Designing a minibinder against a Streptomyces DUF6303 family protein

The target is a DUF6303 family protein from an unclassified Streptomyces, possibly a single domain of it: MFRAQMTNSGDSWCLYVVLLGVEHWPQRVWPSGHGVPTLVERAQALADMGYEIAPAEWWSWGEYGTDPVDPAGHAALYASVQVIRVSLVASR

The starting minibinder is: RRERLRRIARRVDRRVREVSDDRVAELFFSVRRNRVYAIIEMPDGNLKILALRLPDRDVSDEEVDRMVDEILRGRRLYYYVAAR

Structure prediction before any mutation:
Amino acid sequence: MFRAQMTNSGDSWCLYVVLLGVEHWPQRVWPSGHGVPTLVERAQALADMGYEIAPAEWWSWGEYGTDPVDPAGHAALYASVQVIRVSLVASR
Amino acid sequence: RRERLRRIARRVDRRVREVSDDRVAELFFSVRRNRVYAIIEMPDGNLKILALRLPDRDVSDEEVDRMVDEILRGRRLYYYVAAR
Repeated sequence: MFRAQMTNSGDSWCLYVVLLGVEHWPQRVWPSGHGVPTLVERAQALADMGYEIAPAEWWSWGEYGTDPVDPAGHAALYASVQVIRVSLVASR
Repeated sequence: RRERLRRIARRVDRRVREVSDDRVAELFFSVRRNRVYAIIEMPDGNLKILALRLPDRDVSDEEVDRMVDEILRGRRLYYYVAAR
């Protein structure tokens, strides 16, 4: 199984699949000012990358600080979910 | 402090239901940052983030309601509301 993460970088949401040891991870970036990607939008982006949410898994939200000097300052939110690679053998 | 944040989070949930057709899809808080977060689902399925930055004191239900109303009126995806 793999981990997909969705973060807000700058003012844009980005969803990517973590591939350790790979330089360029598959990702989807929504336009600046776009709202939190909906569950349908996230599922479609994962499918476009060749993944789907793993059975019995769900999105989990967390936060982390973005200002090392002021831990009580701004916080970035992220969502995370386990995904599986979609088999393409039937695609032919 | 945890108990105070839990009480405020429940008030946020109630206020969102009272003043909108939205629902709180996920509710969590940070003791370290003294904040309450809500992921809010609108009727069309779109999601937005409500984040309450709380002062270093107790806040009344009326204060919480005012903070929630201001955030919902703003329609921003994610933002901090400064404490008074």

All structures and outcomes here are computed by structure prediction, and none is measured in an assay.

Does p.Leu47Val make the binder less effective? The starting design cannot be placed reliably on the target, so Leu47, in the binder's third strand, has no known partners. The predicted answer is no, it is about equally effective. The shorter, branched valine leaves the placement just as uncertain, and the starting design remains the current lead.

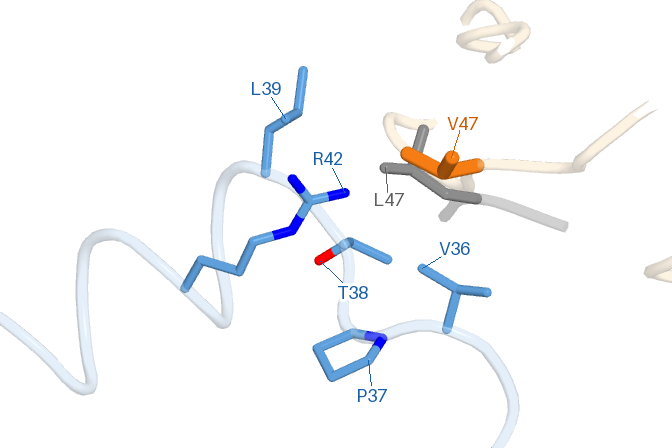
p.Leu47Val near target Val36, Pro37, Thr38, Leu39 and Arg42, with the old side chain in gray, the new one in orange and target residues in blue. The close-ups each come from a single predicted structure, whose polar contacts are dashed; the text follows the consensus of the predictions, so the two can differ.

Does p.Ala51Met, at another third-strand position with no known partners, affect predicted binding? It doesn't appear to. The longer methionine finds no consistent contact with the target and is not kept.

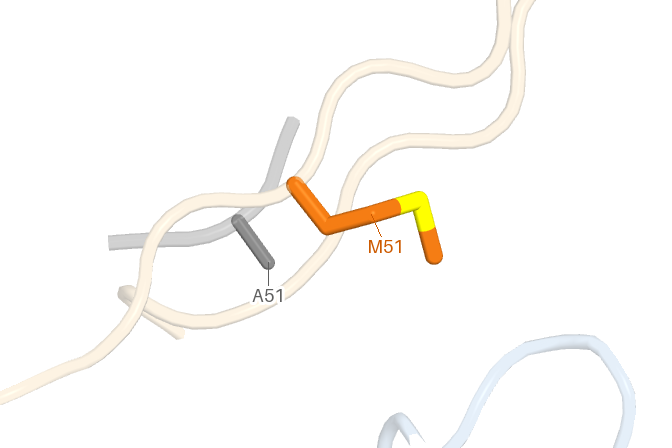
p.Ala51Met, with no target residue close enough to draw.

Is binding gained or reduced with p.Phe28Tyr and p.Tyr37Trp, which enlarge aromatic residues in the still unplaced first and second strands? Reduced, by prediction, and both are dropped. The variant has no dependable placement either, so contacts cannot explain the loss.

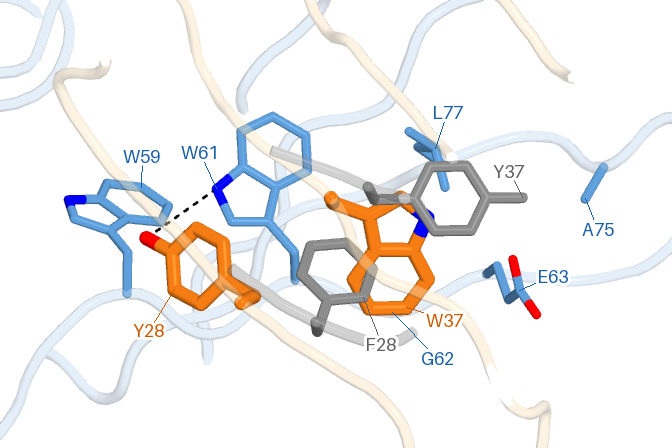
p.Phe28Tyr and p.Tyr37Trp near target Trp59, Trp61, Gly62, Glu63, Ala75 and Leu77.

What, is the predicted effect of p.Phe28Ser with the loop substitution p.Arg33Glu, again at positions without established contacts? Negative. The pair removes a ring and reverses a charge, but with the placement still unresolved, neither change can be singled out. Neither is kept.

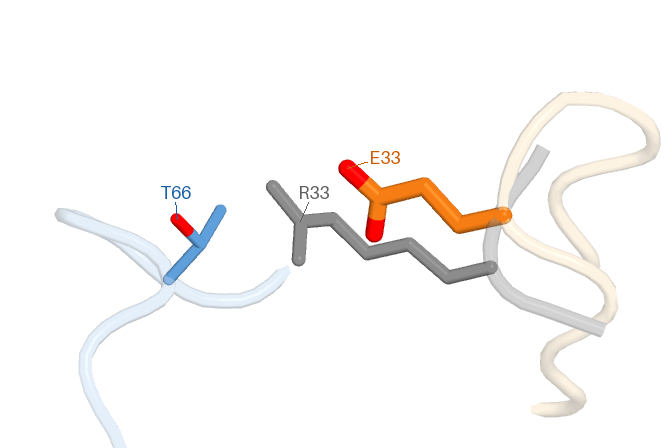
p.Arg33Glu near target Thr66, with the old binder laid onto the new pose.

Were the binder to carry p.Ile39Ala in its second strand and p.Tyr78His in its fourth, where no partners are yet known, how would it fare? It is predicted to be on par with the current lead. Neither smaller side chain holds on to the target, and the starting design stays.

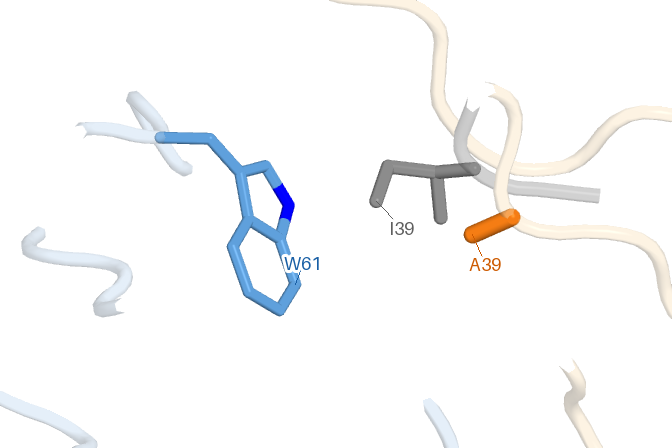
p.Ile39Ala near target Trp61.

Do p.Leu47Gln and p.Tyr79Gly, in the unplaced third and fourth strands, make the binder less effective? No, it is predicted to be far more effective, and this becomes the current lead. Binder Gln47 lies against target Val36 and Thr38, and hydrogen-bonds to the Val36 backbone through both its main chain and its side chain. An amide can do this where leucine and valine side chains cannot, which may anchor the strand. Gly79 makes no lasting contact, but removing the tyrosine could also matter, so the credit belongs to the pair.

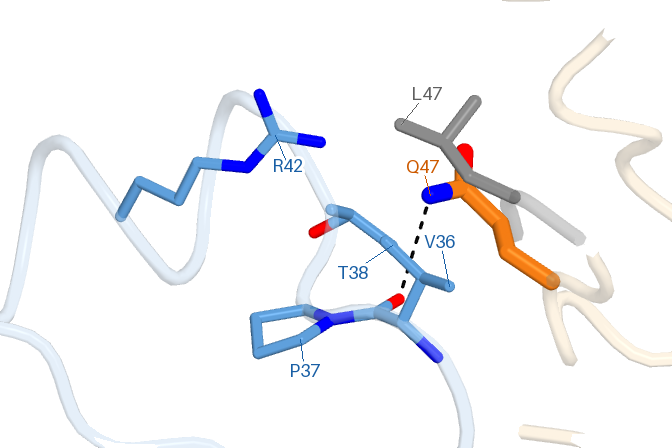
p.Leu47Gln near target Val36, Pro37, Thr38 and Arg42.

In this lead, binder Phe28 rests on target Trp61 and Leu77, while binder Tyr37 touches target Leu77 and Glu63 and hydrogen-bonds to the latter. Do p.Phe28Met and p.Tyr37Phe affect binding? They seem to: predicted binding weakens sharply, and the pair is discarded. The binder can no longer be placed with confidence. Losing a flat ring against the tryptophan, the hydroxyl that reaches the glutamate, or both is the likely cause.

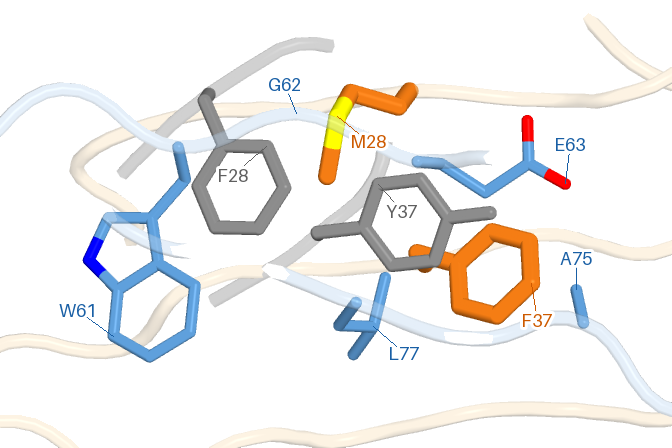
p.Phe28Met and p.Tyr37Phe near target Trp61, Gly62, Glu63, Ala75 and Leu77.

Is binding gained or reduced with p.Gly45Ala and p.Gln47Asp? Binder Gly45 only grazes target Thr38, while Gln47 holds the target's Val36 backbone. Predicted binding is reduced, so the lead stands. Asp47 still touches Val36 and Thr38 but loses the hydrogen bonds, and Ala45 has no regular partner. New contacts from binder Glu26 to target Leu39 and binder Asn46 to target His34 do not compensate. Aspartate is shorter and lacks an amide donor, a plausible explanation, though the alanine may contribute.

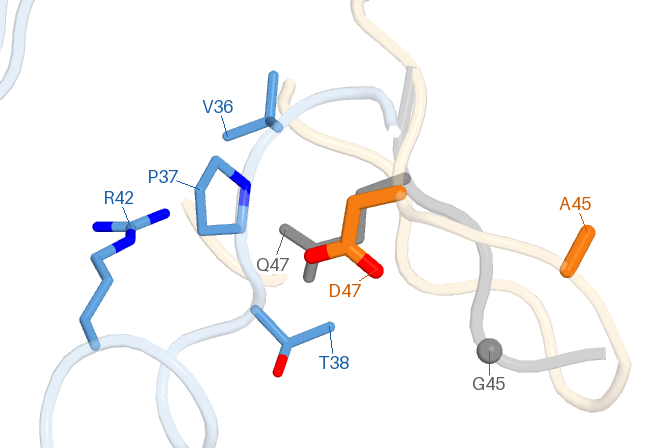
p.Gly45Ala and p.Gln47Asp near target Val36, Pro37, Thr38 and Arg42.

Binder Val81, in the fourth strand, has no consistent target contact. What is the predicted effect of p.Val81Ala? Positive, and it joins the current lead. Ala81 has no steady partner either, but binder Arg33 gains a salt bridge to target Asp67, binder Tyr78 a hydrogen bond to the target's Ala75 backbone, and binder Tyr80 a contact with target Ala72. The benefit looks indirect, perhaps because the smaller side chain lets the sheet settle differently.

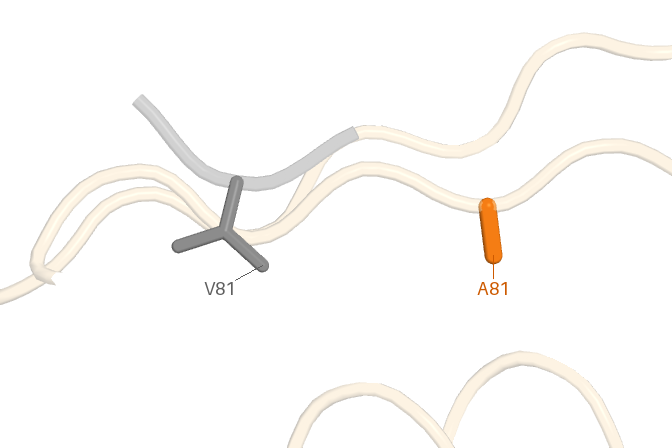
p.Val81Ala, with the old binder laid onto the new pose and no target residue close enough to draw.

How would the binder fare with p.Tyr80Thr, which replaces that ring beside target Ala72? Likely on par with the lead in predicted binding, so it is not adopted. The binder moves, bringing Thr80 against target Asp11 and its neighbors Gly79 and Ala81 to target Trp13 and Asn8. The bonds to target Asp67 and Ala75 disappear, and gains and losses seem to cancel.

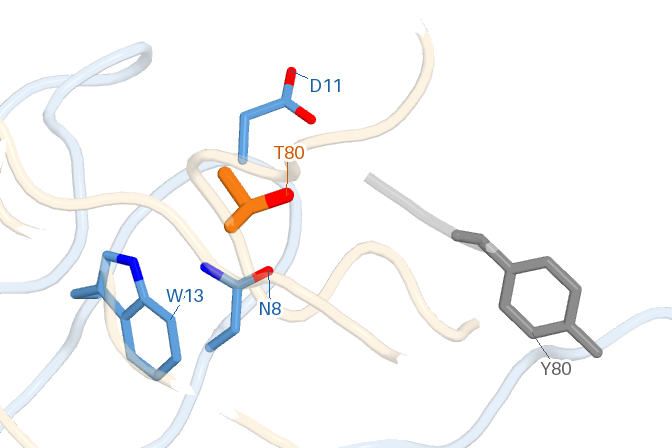
p.Tyr80Thr near target Asn8, Asp11 and Trp13, with the old binder laid onto the new pose.

Binder Ile39 sits against target Val36 and Trp61. Does p.Ile39Val make the binder less effective? No, the prediction is about equal, and the lead is unchanged. Valine keeps both hydrophobic contacts, suggesting that isoleucine's extra carbon is dispensable. The binder again shifts, giving up its bonds to target Asp67 and Ala75 for backbone-mediated ones with target Ala72 and Trp13.

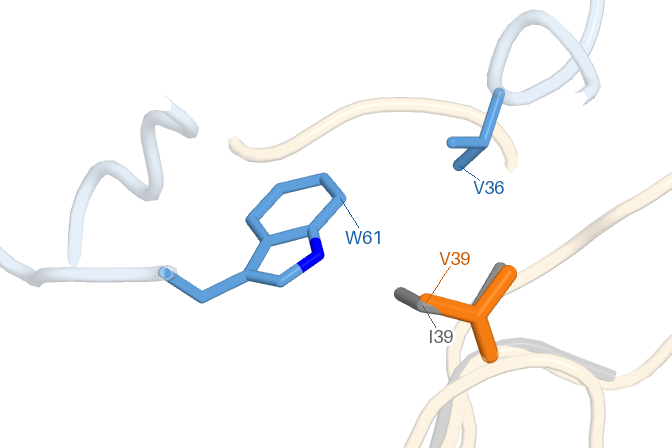
p.Ile39Val near target Val36 and Trp61.

Do p.Glu26Tyr and p.Phe28Asn affect binding? In the binder's first strand, Glu26 forms a salt bridge with target Arg42 and both touches and hydrogen-bonds to target Trp61, while Phe28 covers target Trp61 and Leu77. They seem to: predicted binding weakens greatly, and the pair is rejected. No reliable placement survives. Tyrosine cannot supply the negative charge, and asparagine is a poor match for a hydrophobic patch, so either could be responsible.

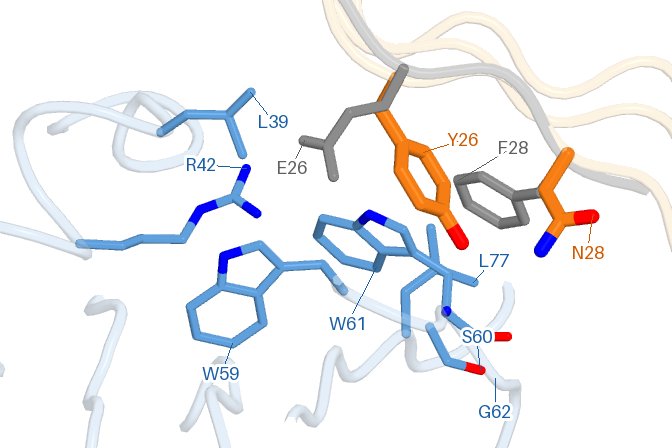
p.Glu26Tyr and p.Phe28Asn near target Leu39, Arg42, Trp59, Ser60, Trp61, Gly62 and Leu77, with the variant laid onto the earlier design's pose.

Binder Arg35, in the second strand, hydrogen-bonds to the backbone of target Pro71 and Gly73, while binder Ala82, in the fourth, has no regular partner. Is binding gained or reduced with p.Arg35Tyr and p.Ala82Val? Gained, in the prediction, and both enter the current lead. Tyr35 bonds to the backbone of target Ala72 and Gly73, and Val82 makes no lasting contact. Binder Arg33 leaves target Asp67 and bonds to the backbone from Pro71 to Gly73, while binder Tyr80 loses target Ala72. Tyrosine and arginine may grip this loop better together, although the valine's share is untested.

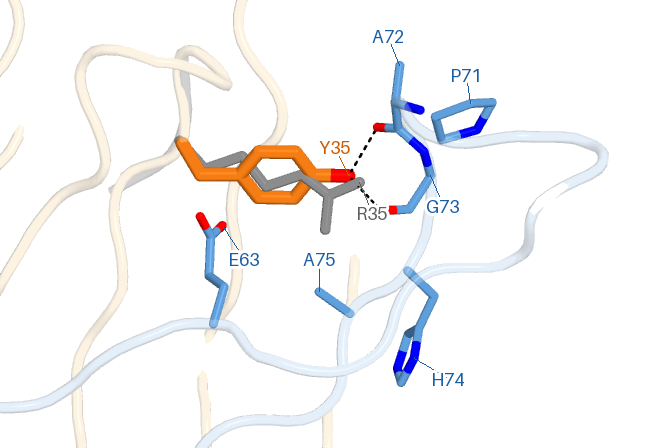
p.Arg35Tyr near target Glu63, Pro71, Ala72, Gly73, His74 and Ala75.

Binder Arg53, in the third strand, leans on target Ala72, and the binder's loop residue Leu77 brushes target Gly33, His34 and Gly35. What is the predicted effect of p.Arg53Leu with p.Leu77Ile? Strongly negative, and neither is kept. The placement becomes unreliable, and this round alone cannot divide the blame.

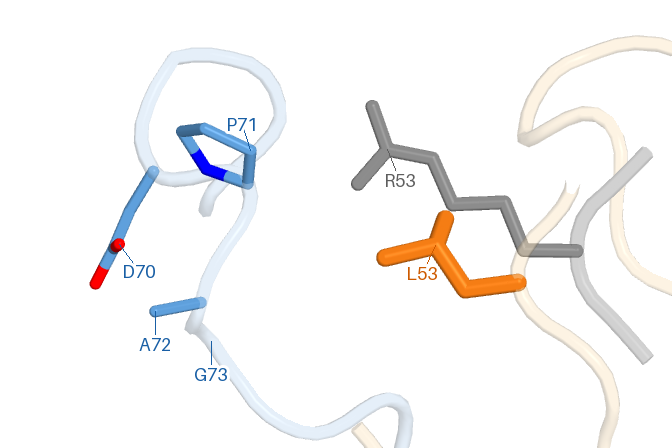
p.Arg53Leu near target Asp70, Pro71, Ala72 and Gly73.

How would the binder fare with p.Leu77Ile alone, at that same light contact? It is predicted to do worse than the lead, which stays. Ile77 still skims target Gly33 and Gly35, but neighboring binder Tyr78 loses its bond to the target's Ala75 backbone. Branching close to the main chain may disturb the binder's loop. The loss is smaller than with the pair, suggesting that p.Arg53Leu does additional harm.

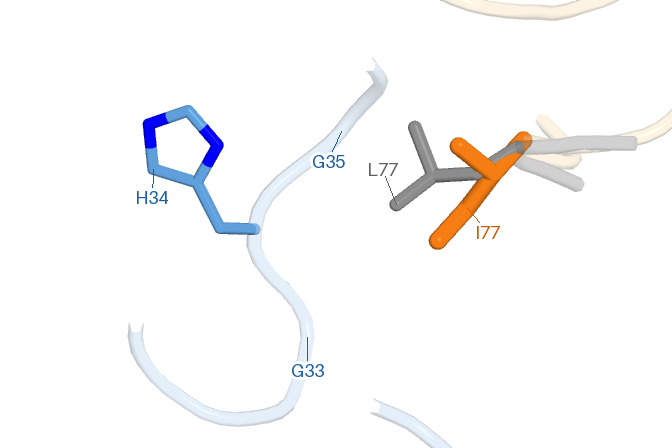
p.Leu77Ile near target Gly33, His34 and Gly35.

Do p.Tyr37Phe and p.Ile49Thr make the binder less effective? Binder Tyr37 bonds to target Glu63 and touches target Leu77, while binder Ile49, in the third strand, nestles against target Val36 and Leu77. Yes, it is predicted to be far less effective, and both are dropped. The binder slides, with Phe37 moving to target Val36 and Trp61 and Thr49 bonding to the Val36 backbone. Binder Arg33 loses its salt bridge to target Glu63, although binder Val31 and Arg32 gain backbone bonds there. The missing hydroxyl and the lost hydrophobic cover on target Leu77 are both plausible causes.

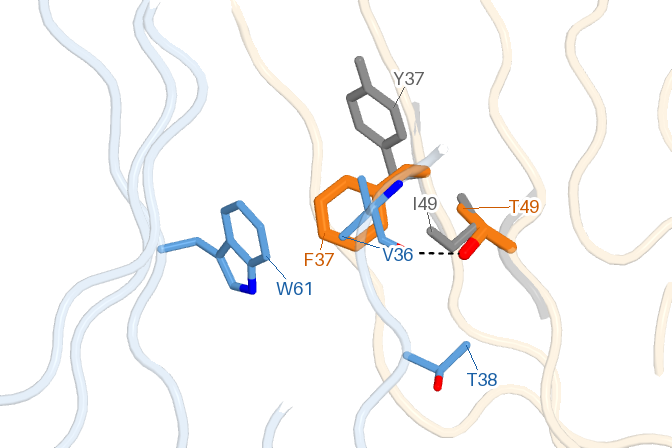
p.Tyr37Phe and p.Ile49Thr near target Val36, Thr38 and Trp61, with the old binder laid onto the new pose.

The best design overall carries p.Arg35Tyr, p.Leu47Gln, p.Tyr79Gly, p.Val81Ala and p.Ala82Val. It has a confidently modelled interface and is predicted to bind far better than the starting design.

Its sequence is: RRERLRRIARRVDRRVREVSDDRVAELFFSVRRNYVYAIIEMPDGNQKILALRLPDRDVSDEEVDRMVDEILRGRRLYGYAVAR

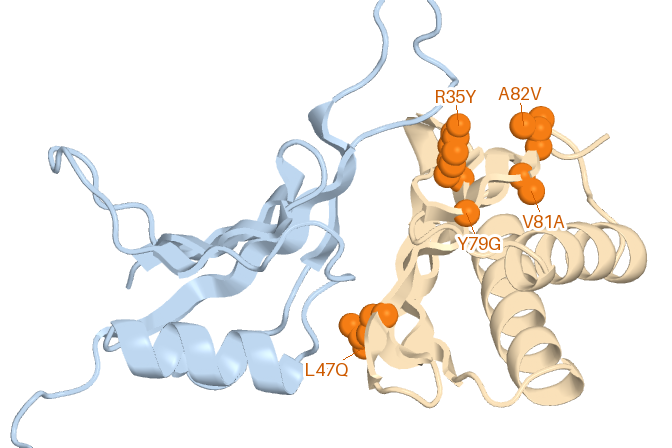
The final complex, with the target in pale blue, the binder in pale orange and side chains that differ from the start as orange spheres.

For this target, the predictions favor a binder sheet with a hydrophobic center and polar anchors around it. Binder Phe28, Ile39 and Ile49 cover target Val36, Trp61 and Leu77, with valine tolerated at binder position 39. An acid at binder position 26 pairs with target Arg42, while binder Ser30, Arg33 and Tyr37 surround target Glu63. Exposed target backbone calls for hydrogen-bonding side chains: binder Gln47 at Val36 and Pro37, and binder Arg33, Tyr35 and Tyr78 along the loop from Pro71 to Ala75. Small residues at binder positions 79 and 81 accompany the gains, apparently without direct contact.

The predictions argue against isoleucine at binder position 77 and probably leucine at 53. They also disfavor replacing binder Phe28 or Tyr37, removing the acid at 26, or putting aspartate at 47 or threonine at 49, though each of these warnings rests on paired substitutions.